# Nanobody side chains against (R)-2-hydroxyglutarate dehydrogenase

The target is (R)-2-hydroxyglutarate dehydrogenase (hgdH) from Acidaminococcus fermentans. The site consists mostly of loops and centres on a stretch where a valine and a phenylalanine sit between acidic residues.

Target sequence: MKVLCYGVRDVELPIFEACNKEFGYDIKCVPDYLNTKETAEMAAGFDAVILRGNCFANKQNLDIYKKLGVKYILTRTAGTDHIDKEYAKELGFPMAFVPRYSPNAIAELAVTQAMMLLRHTAYTTSRTAKKNFKVDAFMFSKEVRNCTVGVVGLGRIGRVAAQIFHGMGATVIGEDVFEIKGIEDYCTQVSLDEVLEKSDIITIHAPYIKENGAVVTRDFLKKMKDGAILVNCARGQLVDTEAVIEAVESGKLGGYGCDVLDGEASVFGKDLEGQKLENPLFEKLVDLYPRVLITPHLGSYTDEAVKNMVEVSYQNLKDLAETGDCPNKIK

Starting nanobody (VHH) sequence: QVQLQESGGGLVQPGSSLRLSCAASGFDFSSYAMAWVRQAPGKGPEWVSSIYYSGTKTWYATSVKGRFSISRDNPSKTLYLQMNSLRPEDSAVYYCARMNKVAAGYTYDYRGQGTQVTVSS

This is the structural model for those sequences.
Amino acid sequence: MKVLCYGVRDVELPIFEACNKEFGYDIKCVPDYLNTKETAEMAAGFDAVILRGNCFANKQNLDIYKKLGVKYILTRTAGTDHIDKEYAKELGFPMAFVPRYSPNAIAELAVTQAMMLLRHTAYTTSRTAKKNFKVDAFMFSKEVRNCTVGVVGLGRIGRVAAQIFHGMGATVIGEDVFEIKGIEDYCTQVSLDEVLEKSDIITIHAPYIKENGAVVTRDFLKKMKDGAILVNCARGQLVDTEAVIEAVESGKLGGYGCDVLDGEASVFGKDLEGQKLENPLFEKLVDLYPRVLITPHLGSYTDEAVKNMVEVSYQNLKDLAETGDCPNKIK
Amino acid sequence: QVQLQESGGGLVQPGSSLRLSCAASGFDFSSYAMAWVRQAPGKGPEWVSSIYYSGTKTWYATSVKGRFSISRDNPSKTLYLQMNSLRPEDSAVYYCARMNKVAAGYTYDYRGQGTQVTVSS
Repeated sequence: MKVLCYGVRDVELPIFEACNKEFGYDIKCVPDYLNTKETAEMAAGFDAVILRGNCFANKQNLDIYKKLGVKYILTRTAGTDHIDKEYAKELGFPMAFVPRYSPNAIAELAVTQAMMLLRHTAYTTSRTAKKNFKVDAFMFSKEVRNCTVGVVGLGRIGRVAAQIFHGMGATVIGEDVFEIKGIEDYCTQVSLDEVLEKSDIITIHAPYIKENGAVVTRDFLKKMKDGAILVNCARGQLVDTEAVIEAVESGKLGGYGCDVLDGEASVFGKDLEGQKLENPLFEKLVDLYPRVLITPHLGSYTDEAVKNMVEVSYQNLKDLAETGDCPNKIK
Repeated sequence: QVQLQESGGGLVQPGSSLRLSCAASGFDFSSYAMAWVRQAPGKGPEWVSSIYYSGTKTWYATSVKGRFSISRDNPSKTLYLQMNSLRPEDSAVYYCARMNKVAAGYTYDYRGQGTQVTVSS
């Protein structure tokens, strides 16, 4: 079976090859994304494709795939909005995705951003990069073992974040829509109001539910402890960006870290050095460095996350080809 | 076996109030978020309201916000929906639903038989 893999970076190639040992596919990995007629036509002679989130399986590209004889559409992503699912079903394409690939990867990045904000390492290292080694009062830090860490959302990722902070000696509290059993050794489940009132650090790991709107609102921020740290490595829509900017500017938030932004497609993945950003809220966030830390959606850019994405995609293809179904089939 | 049994529906005039109840059994009710979903004839299901496992936070559809109030009593394993200022467009079968997590959010994995609410003059 011949498989075309889009959006593969050089560092990922050995993982694609190693994972293929158990499957034996004839794989071709390209750095290109599915976004033009030309990149869709790269699938000539291939039985299956593995997409990424910047691949657009729209009606035009799906028509090209049908004409070329592509049979299976896989995406190594948890999100599927880049695929016109209804049209793909009309054309008879079985489709599958990767619902989860490494809770540790996301949790670790959130912990890292929180610790950088707590210990002032972005501030300090930005100064030493300019040869300024003077120690000042803004470098004085609270140790995490003297902090309460609040985890909003106690799913797989939130529980890993809770475990890591507990292992560092923090008092860990958390909230979730459900009662989460089996966490008592590392996390006390409390109400959202108690998380807001008691936490020195809050990390967001809740899903985004459109009907509920943002979780981090002006009211949420008002109820937080003065000078507390907030981190969002979940979904950009969970946070009112303007409210967070106001809170950092006023000193209500001591720091804000994120790996996601609402509307991030306008900036993430692009080199905009020396340019003014079109979105004025993103311009303000960048200007608040080092009290604001932005990573460009790196949460799953790790060895284990990529390995799991690729292995699950290869297994999804095997299941679809052998049985016509798989546990991760897009309905 | 998970069971959800709704009651409290009826035929009422516009502006009236009703209180729906849902008796739950066969699962650890106090650990689950719960919802009310309604379905009018010829329409798809419409989410009405959701509540945390603890009862400490609630959400409402825009069409019912300010008029409906969801609550729960965990010791008695009962979910409630207080419906005030009822309108003809609230006429539907109302279902009590248990929420469950999925990869991209939440779904309803069990619901009861429903209770009919009819609002007409």

All structures and outcomes here are computed rather than measured, with each variant judged by scoring the interface of its predicted complex. Numbering is sequential along each chain and follows no antibody scheme. Each trial alters the parent sequence, meaning the best design so far, and is compared with it.

## CDR2 and CDR3 at the central loop

The first trial changes Tyr53 to Met in CDR2. The tyrosine makes a backbone-to-backbone hydrogen bond with target Val177 and lies against target Phe178, Glu179 and Gln189.

The variant is far inferior by the score, and no reliable binding position is predicted. Methionine has the same backbone groups, so the loss may reflect support that the ring gives to this contact.

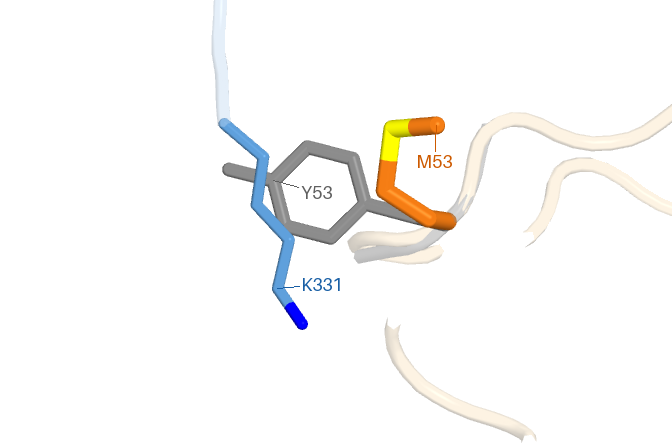
Binder Tyr53 to Met, with the old binder overlaid on the new pose, the old side chain in gray, the new one in orange and target Lys331 in blue. In every panel, a dashed line is a polar contact in that particular model; a bond that most other predictions lack is treated as absent in the text.

The next replacement is Lys101 to Ile in CDR3. This lysine forms a salt bridge with target Asp176 and rests against target Phe178.

By the score, the result is far inferior, and the nanobody's placement becomes uncertain. A branched hydrocarbon cannot pair with a carboxylate, which probably accounts for the loss.

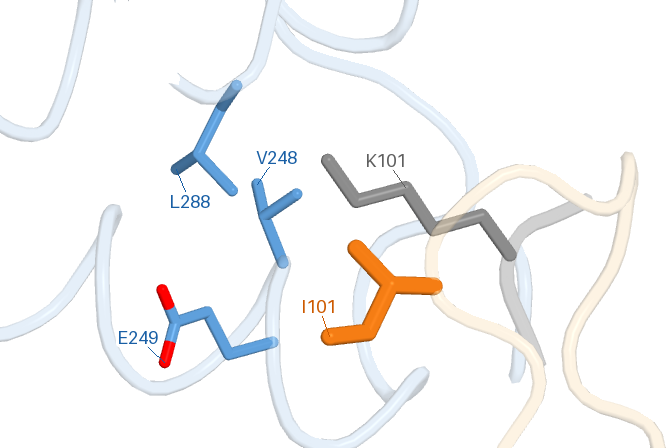
Binder Lys101 to Ile, overlaid in the new pose, with target Val248, Glu249 and Leu288.

Another trial changes Lys101 to Arg, starting from the same contacts with target Asp176 and Phe178.

This variant is far superior by the score and becomes the parent sequence. Arg101 keeps both interactions and also reaches target Gly155. Its broad, flat guanidinium group likely fills the space more fully while preserving the charge pair.

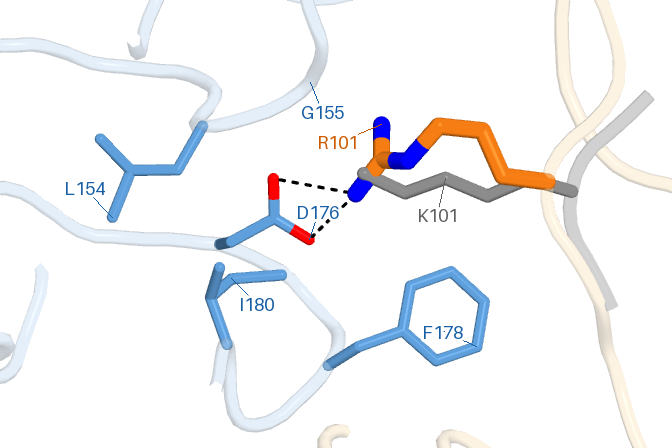
Binder Lys101 to Arg among target Leu154, Gly155, Asp176, Phe178 and Ile180.

Further along CDR3 comes Gly105 to Val. The glycine only grazes target Pro207 and Ile209.

Valine proves far inferior by the score, with no dependable model of the complex. Glycine takes little room and allows unusual backbone angles, so valine may crowd the target or distort CDR3.

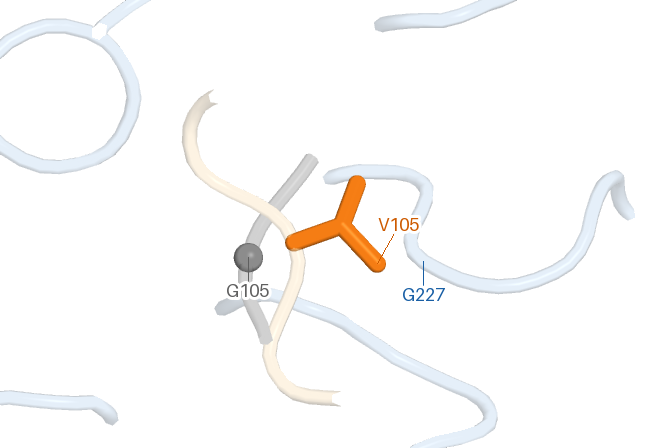
Binder Gly105 to Val, overlaid in the new pose, with target Gly227.

## The CDR2 face

Back in CDR2, the replacement is Tyr53 to Lys. In the current parent sequence, the tyrosine lies against target Val177, Phe178 and Glu179 and has its backbone bond to target Val177.

The outcome is far inferior by the score, and the predicted arrangement is too uncertain to give contacts. Two flexible side chains have now fared poorly here, suggesting that the site favors a rigid ring.

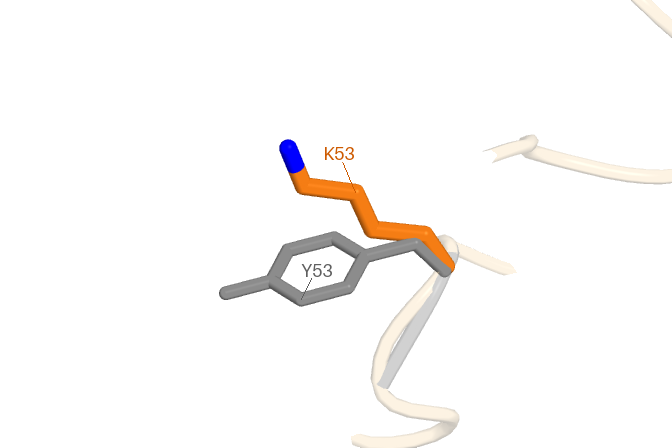
Binder Tyr53 to Lys, with the old binder overlaid on the new pose.

The following trial changes Lys57 to Leu, at a CDR2 position that leans on target Leu192.

By the score this variant is far inferior, and the nanobody cannot be placed with confidence. Leucine would seem a natural partner for another leucine, so the original contact does not explain the result.

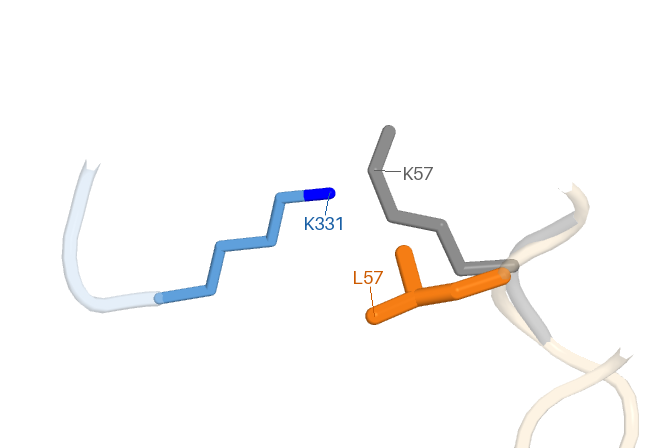
Binder Lys57 to Leu, overlaid in the new pose, with target Lys331.

Lys57 to Arg alters that same contact with target Leu192.

The variant is slightly superior by the score, and Arg57 is carried forward. It touches the same target leucine and gains no partner, leaving the small advantage without a clear structural cause.

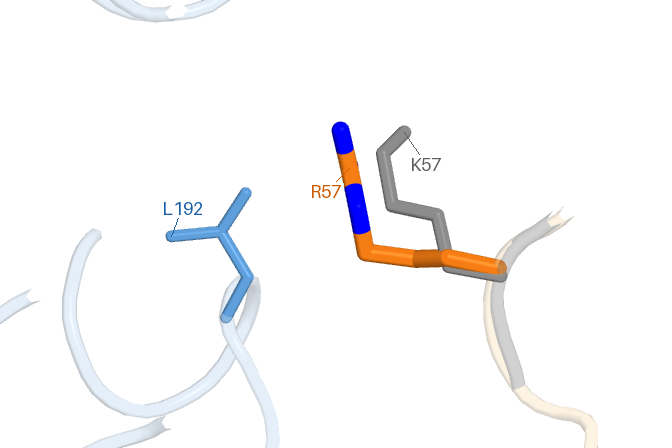
Binder Lys57 to Arg beside target Leu192.

Next is Tyr52 to His. This CDR2 tyrosine hydrogen-bonds to target Glu175 and lies along target Glu175, Asp176 and Val177.

The two designs are about level by the score, so Tyr52 stays. Histidine keeps the bond to target Glu175 and the contact with target Val177, and adds a hydrogen bond to the backbone of target Asp176. Nearby, binder Arg57 gains a salt bridge with target Glu175, and binder Trp59 meets target Val177. These additions may offset the reduced packing of the smaller ring.

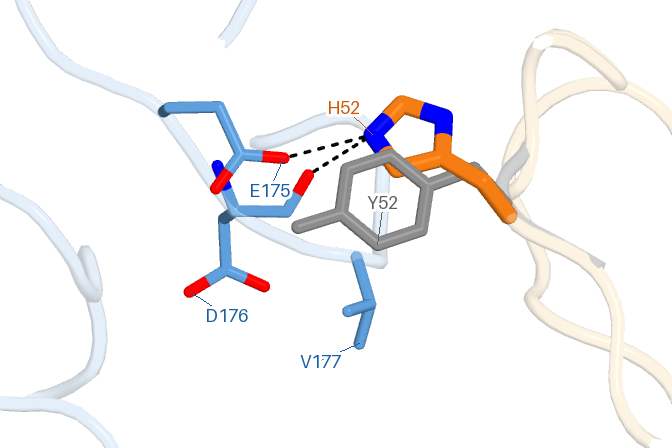
Binder Tyr52 to His with target Glu175, Asp176 and Val177.

## Around target Phe178 and its flanks

One trial combines Arg57 to Val in CDR2 with Asn100 to Ile in CDR3. The arginine rests on target Leu192, while the asparagine only brushes target Phe178.

The pair is roughly equivalent to the parent sequence by the score and is not kept. Val57 has no consistent target partner, and Ile100 remains at the margin of target Phe178. Unless the two replacements cancel each other, position 57 does not require a positive charge, so charge loss alone is a poor explanation for the leucine result.

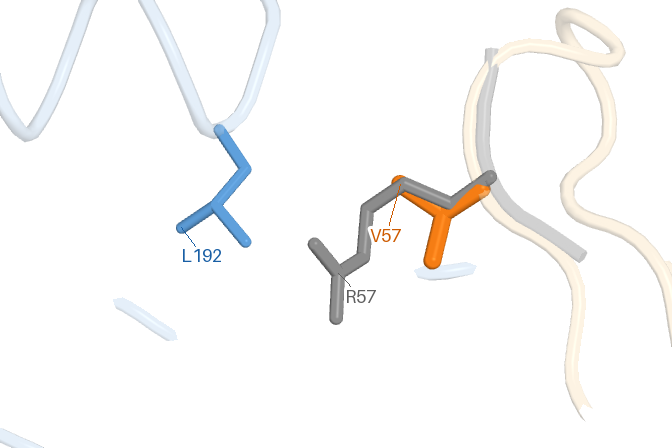
Binder Arg57 to Val with target Leu192.

Another pairing is Ala33 to Ile in CDR1 with Asn100 to Thr. The alanine sits against target Val177 and Phe178, and the asparagine makes only slight contact with the latter.

Together they are far inferior by the score and yield no trustworthy pose. Isoleucine may be too large for a space that suits a methyl group, although the trial does not separate the two replacements.

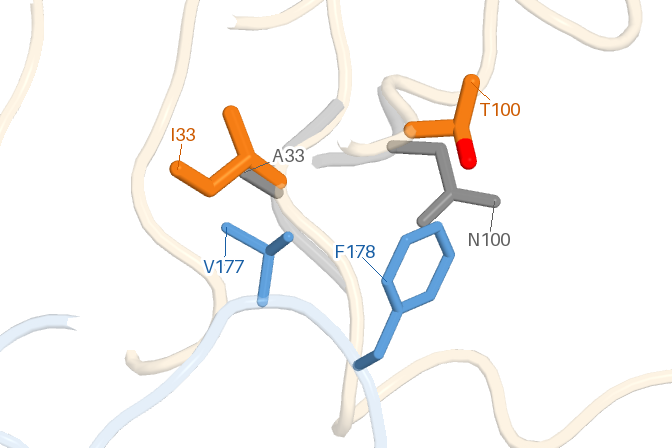
Binder Ala33 to Ile and Asn100 to Thr, overlaid in the new pose, with target Val177 and Phe178.

Within CDR3, Asn100 to Val is tried with Ala104 to Glu. Both original residues make only glancing contact, with target Phe178 and Pro207 respectively.

This combination is superior by the score, and both replacements enter the parent sequence. Val100 still hardly reaches target Phe178, whereas Glu104 lies against target Ala78 and Gly79 and forms a salt bridge with target Arg235. The new charge pair is a plausible contributor, but valine could also help shape the loop, and neither can be credited alone.

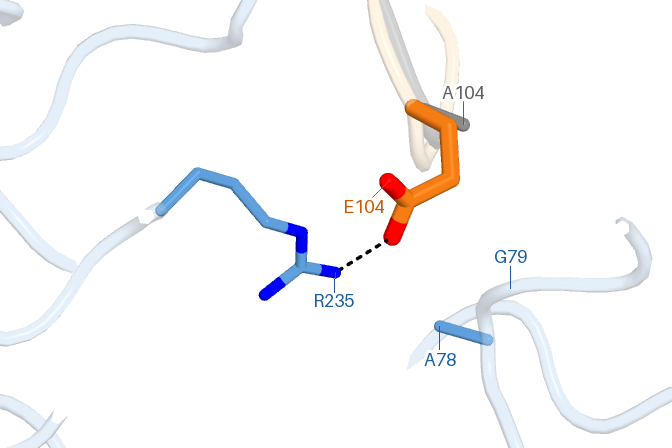
Binder Ala104 to Glu with target Ala78, Gly79 and Arg235.

## Backbone pairing and the neighbouring patches

In CDR1, the replacement is Ser31 to Tyr. The serine holds target Glu179 through a backbone-to-backbone hydrogen bond and a second hydrogen bond.

Tyrosine is inferior by the score. It keeps the backbone bond and lies against target Glu179 and Lys181, but the second bond disappears. Binder Asp28 loses its salt bridge with target Lys181, along with its unfavorable closeness to target Glu179, and binder Tyr32 leaves target Phe178. The bulky ring appears to gain contacts at its neighbours' expense.

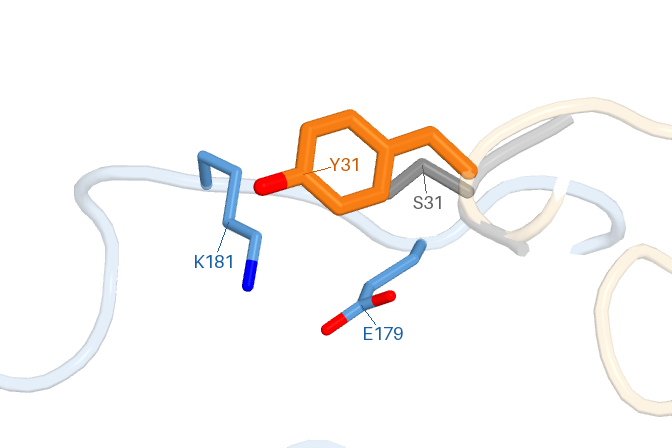
Binder Ser31 to Tyr with target Glu179 and Lys181.

Trp59 to His changes a CDR2 residue that rests against target Asn212.

By the score there is little difference, and Trp59 is retained. Histidine touches the same asparagine, while target Glu175 gains a salt bridge with binder Arg57 and loses its hydrogen bond with binder Tyr52. A smaller ring seems sufficient here, and the exchanged polar contacts may balance.

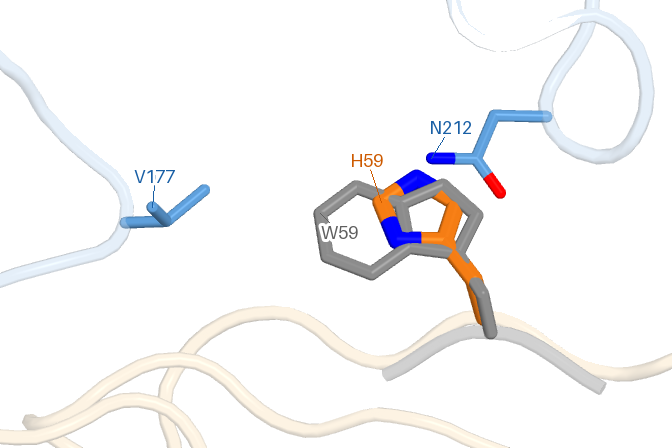
Binder Trp59 to His with target Val177 and Asn212.

Tyr53 to Leu is then paired with Gly105 to Met. The CDR2 tyrosine bonds to the backbone of target Val177 and covers target Val177 through Glu179, while the CDR3 glycine skims target Pro207 and Ile209.

The double variant is far inferior by the score, with no reliably predicted arrangement. Each position has already proved sensitive to a different single replacement, so the missing ring, the added bulk or both could be responsible.

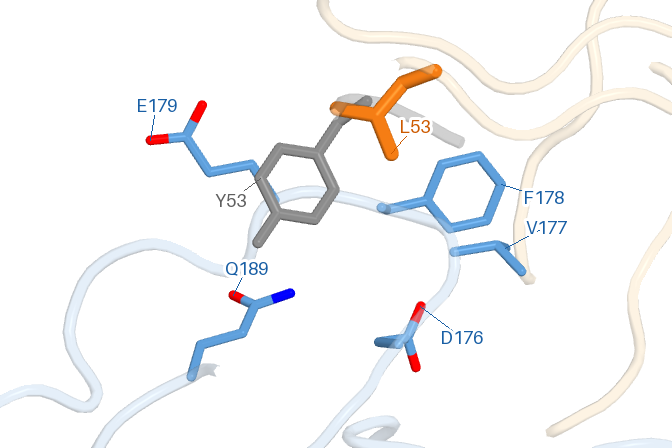
Binder Tyr53 to Leu with target Asp176, Val177, Phe178, Glu179 and Gln189.

## The whole interface

The best design carries Lys57 to Arg, Asn100 to Val, Lys101 to Arg and Ala104 to Glu. It is far superior to the start by the score, and its interface is predicted with confidence.

Final sequence: QVQLQESGGGLVQPGSSLRLSCAASGFDFSSYAMAWVRQAPGKGPEWVSSIYYSGTRTWYATSVKGRFSISRDNPSKTLYLQMNSLRPEDSAVYYCARMVRVAEGYTYDYRGQGTQVTVSS

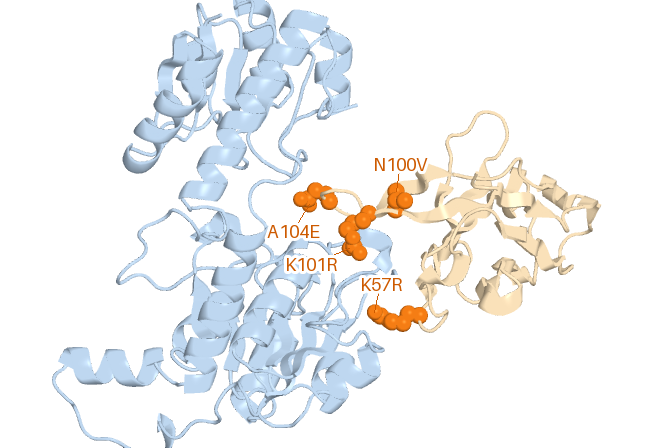
The final complex, with the target in pale blue, the binder in pale orange and the side chains that differ from the start as orange spheres.

The predictions favor a binder that encloses target Val177 and Phe178 while offering polar partners to the acids beside them. Binder Tyr32, Ala33, Tyr53, Met99 and Tyr106 provide that enclosure, and binder Ser31 and Tyr53 pair with the target backbone. The clearest preferences are tyrosine at binder position 53 and arginine at 101, opposite target Asp176. Glutamate at 104, facing target Arg235, is favored in combination with valine at 100.

Other binder positions allow some choice. Histidine serves about as well as the larger rings at 52 and 59, and arginine has a slight edge over lysine at 57. For predicted binding, the changes to avoid are removing the ring at 53, putting a hydrocarbon in place of the charge at 101, placing leucine at 57, and adding bulk at Ser31, Gly105 or, less certainly, Ala33.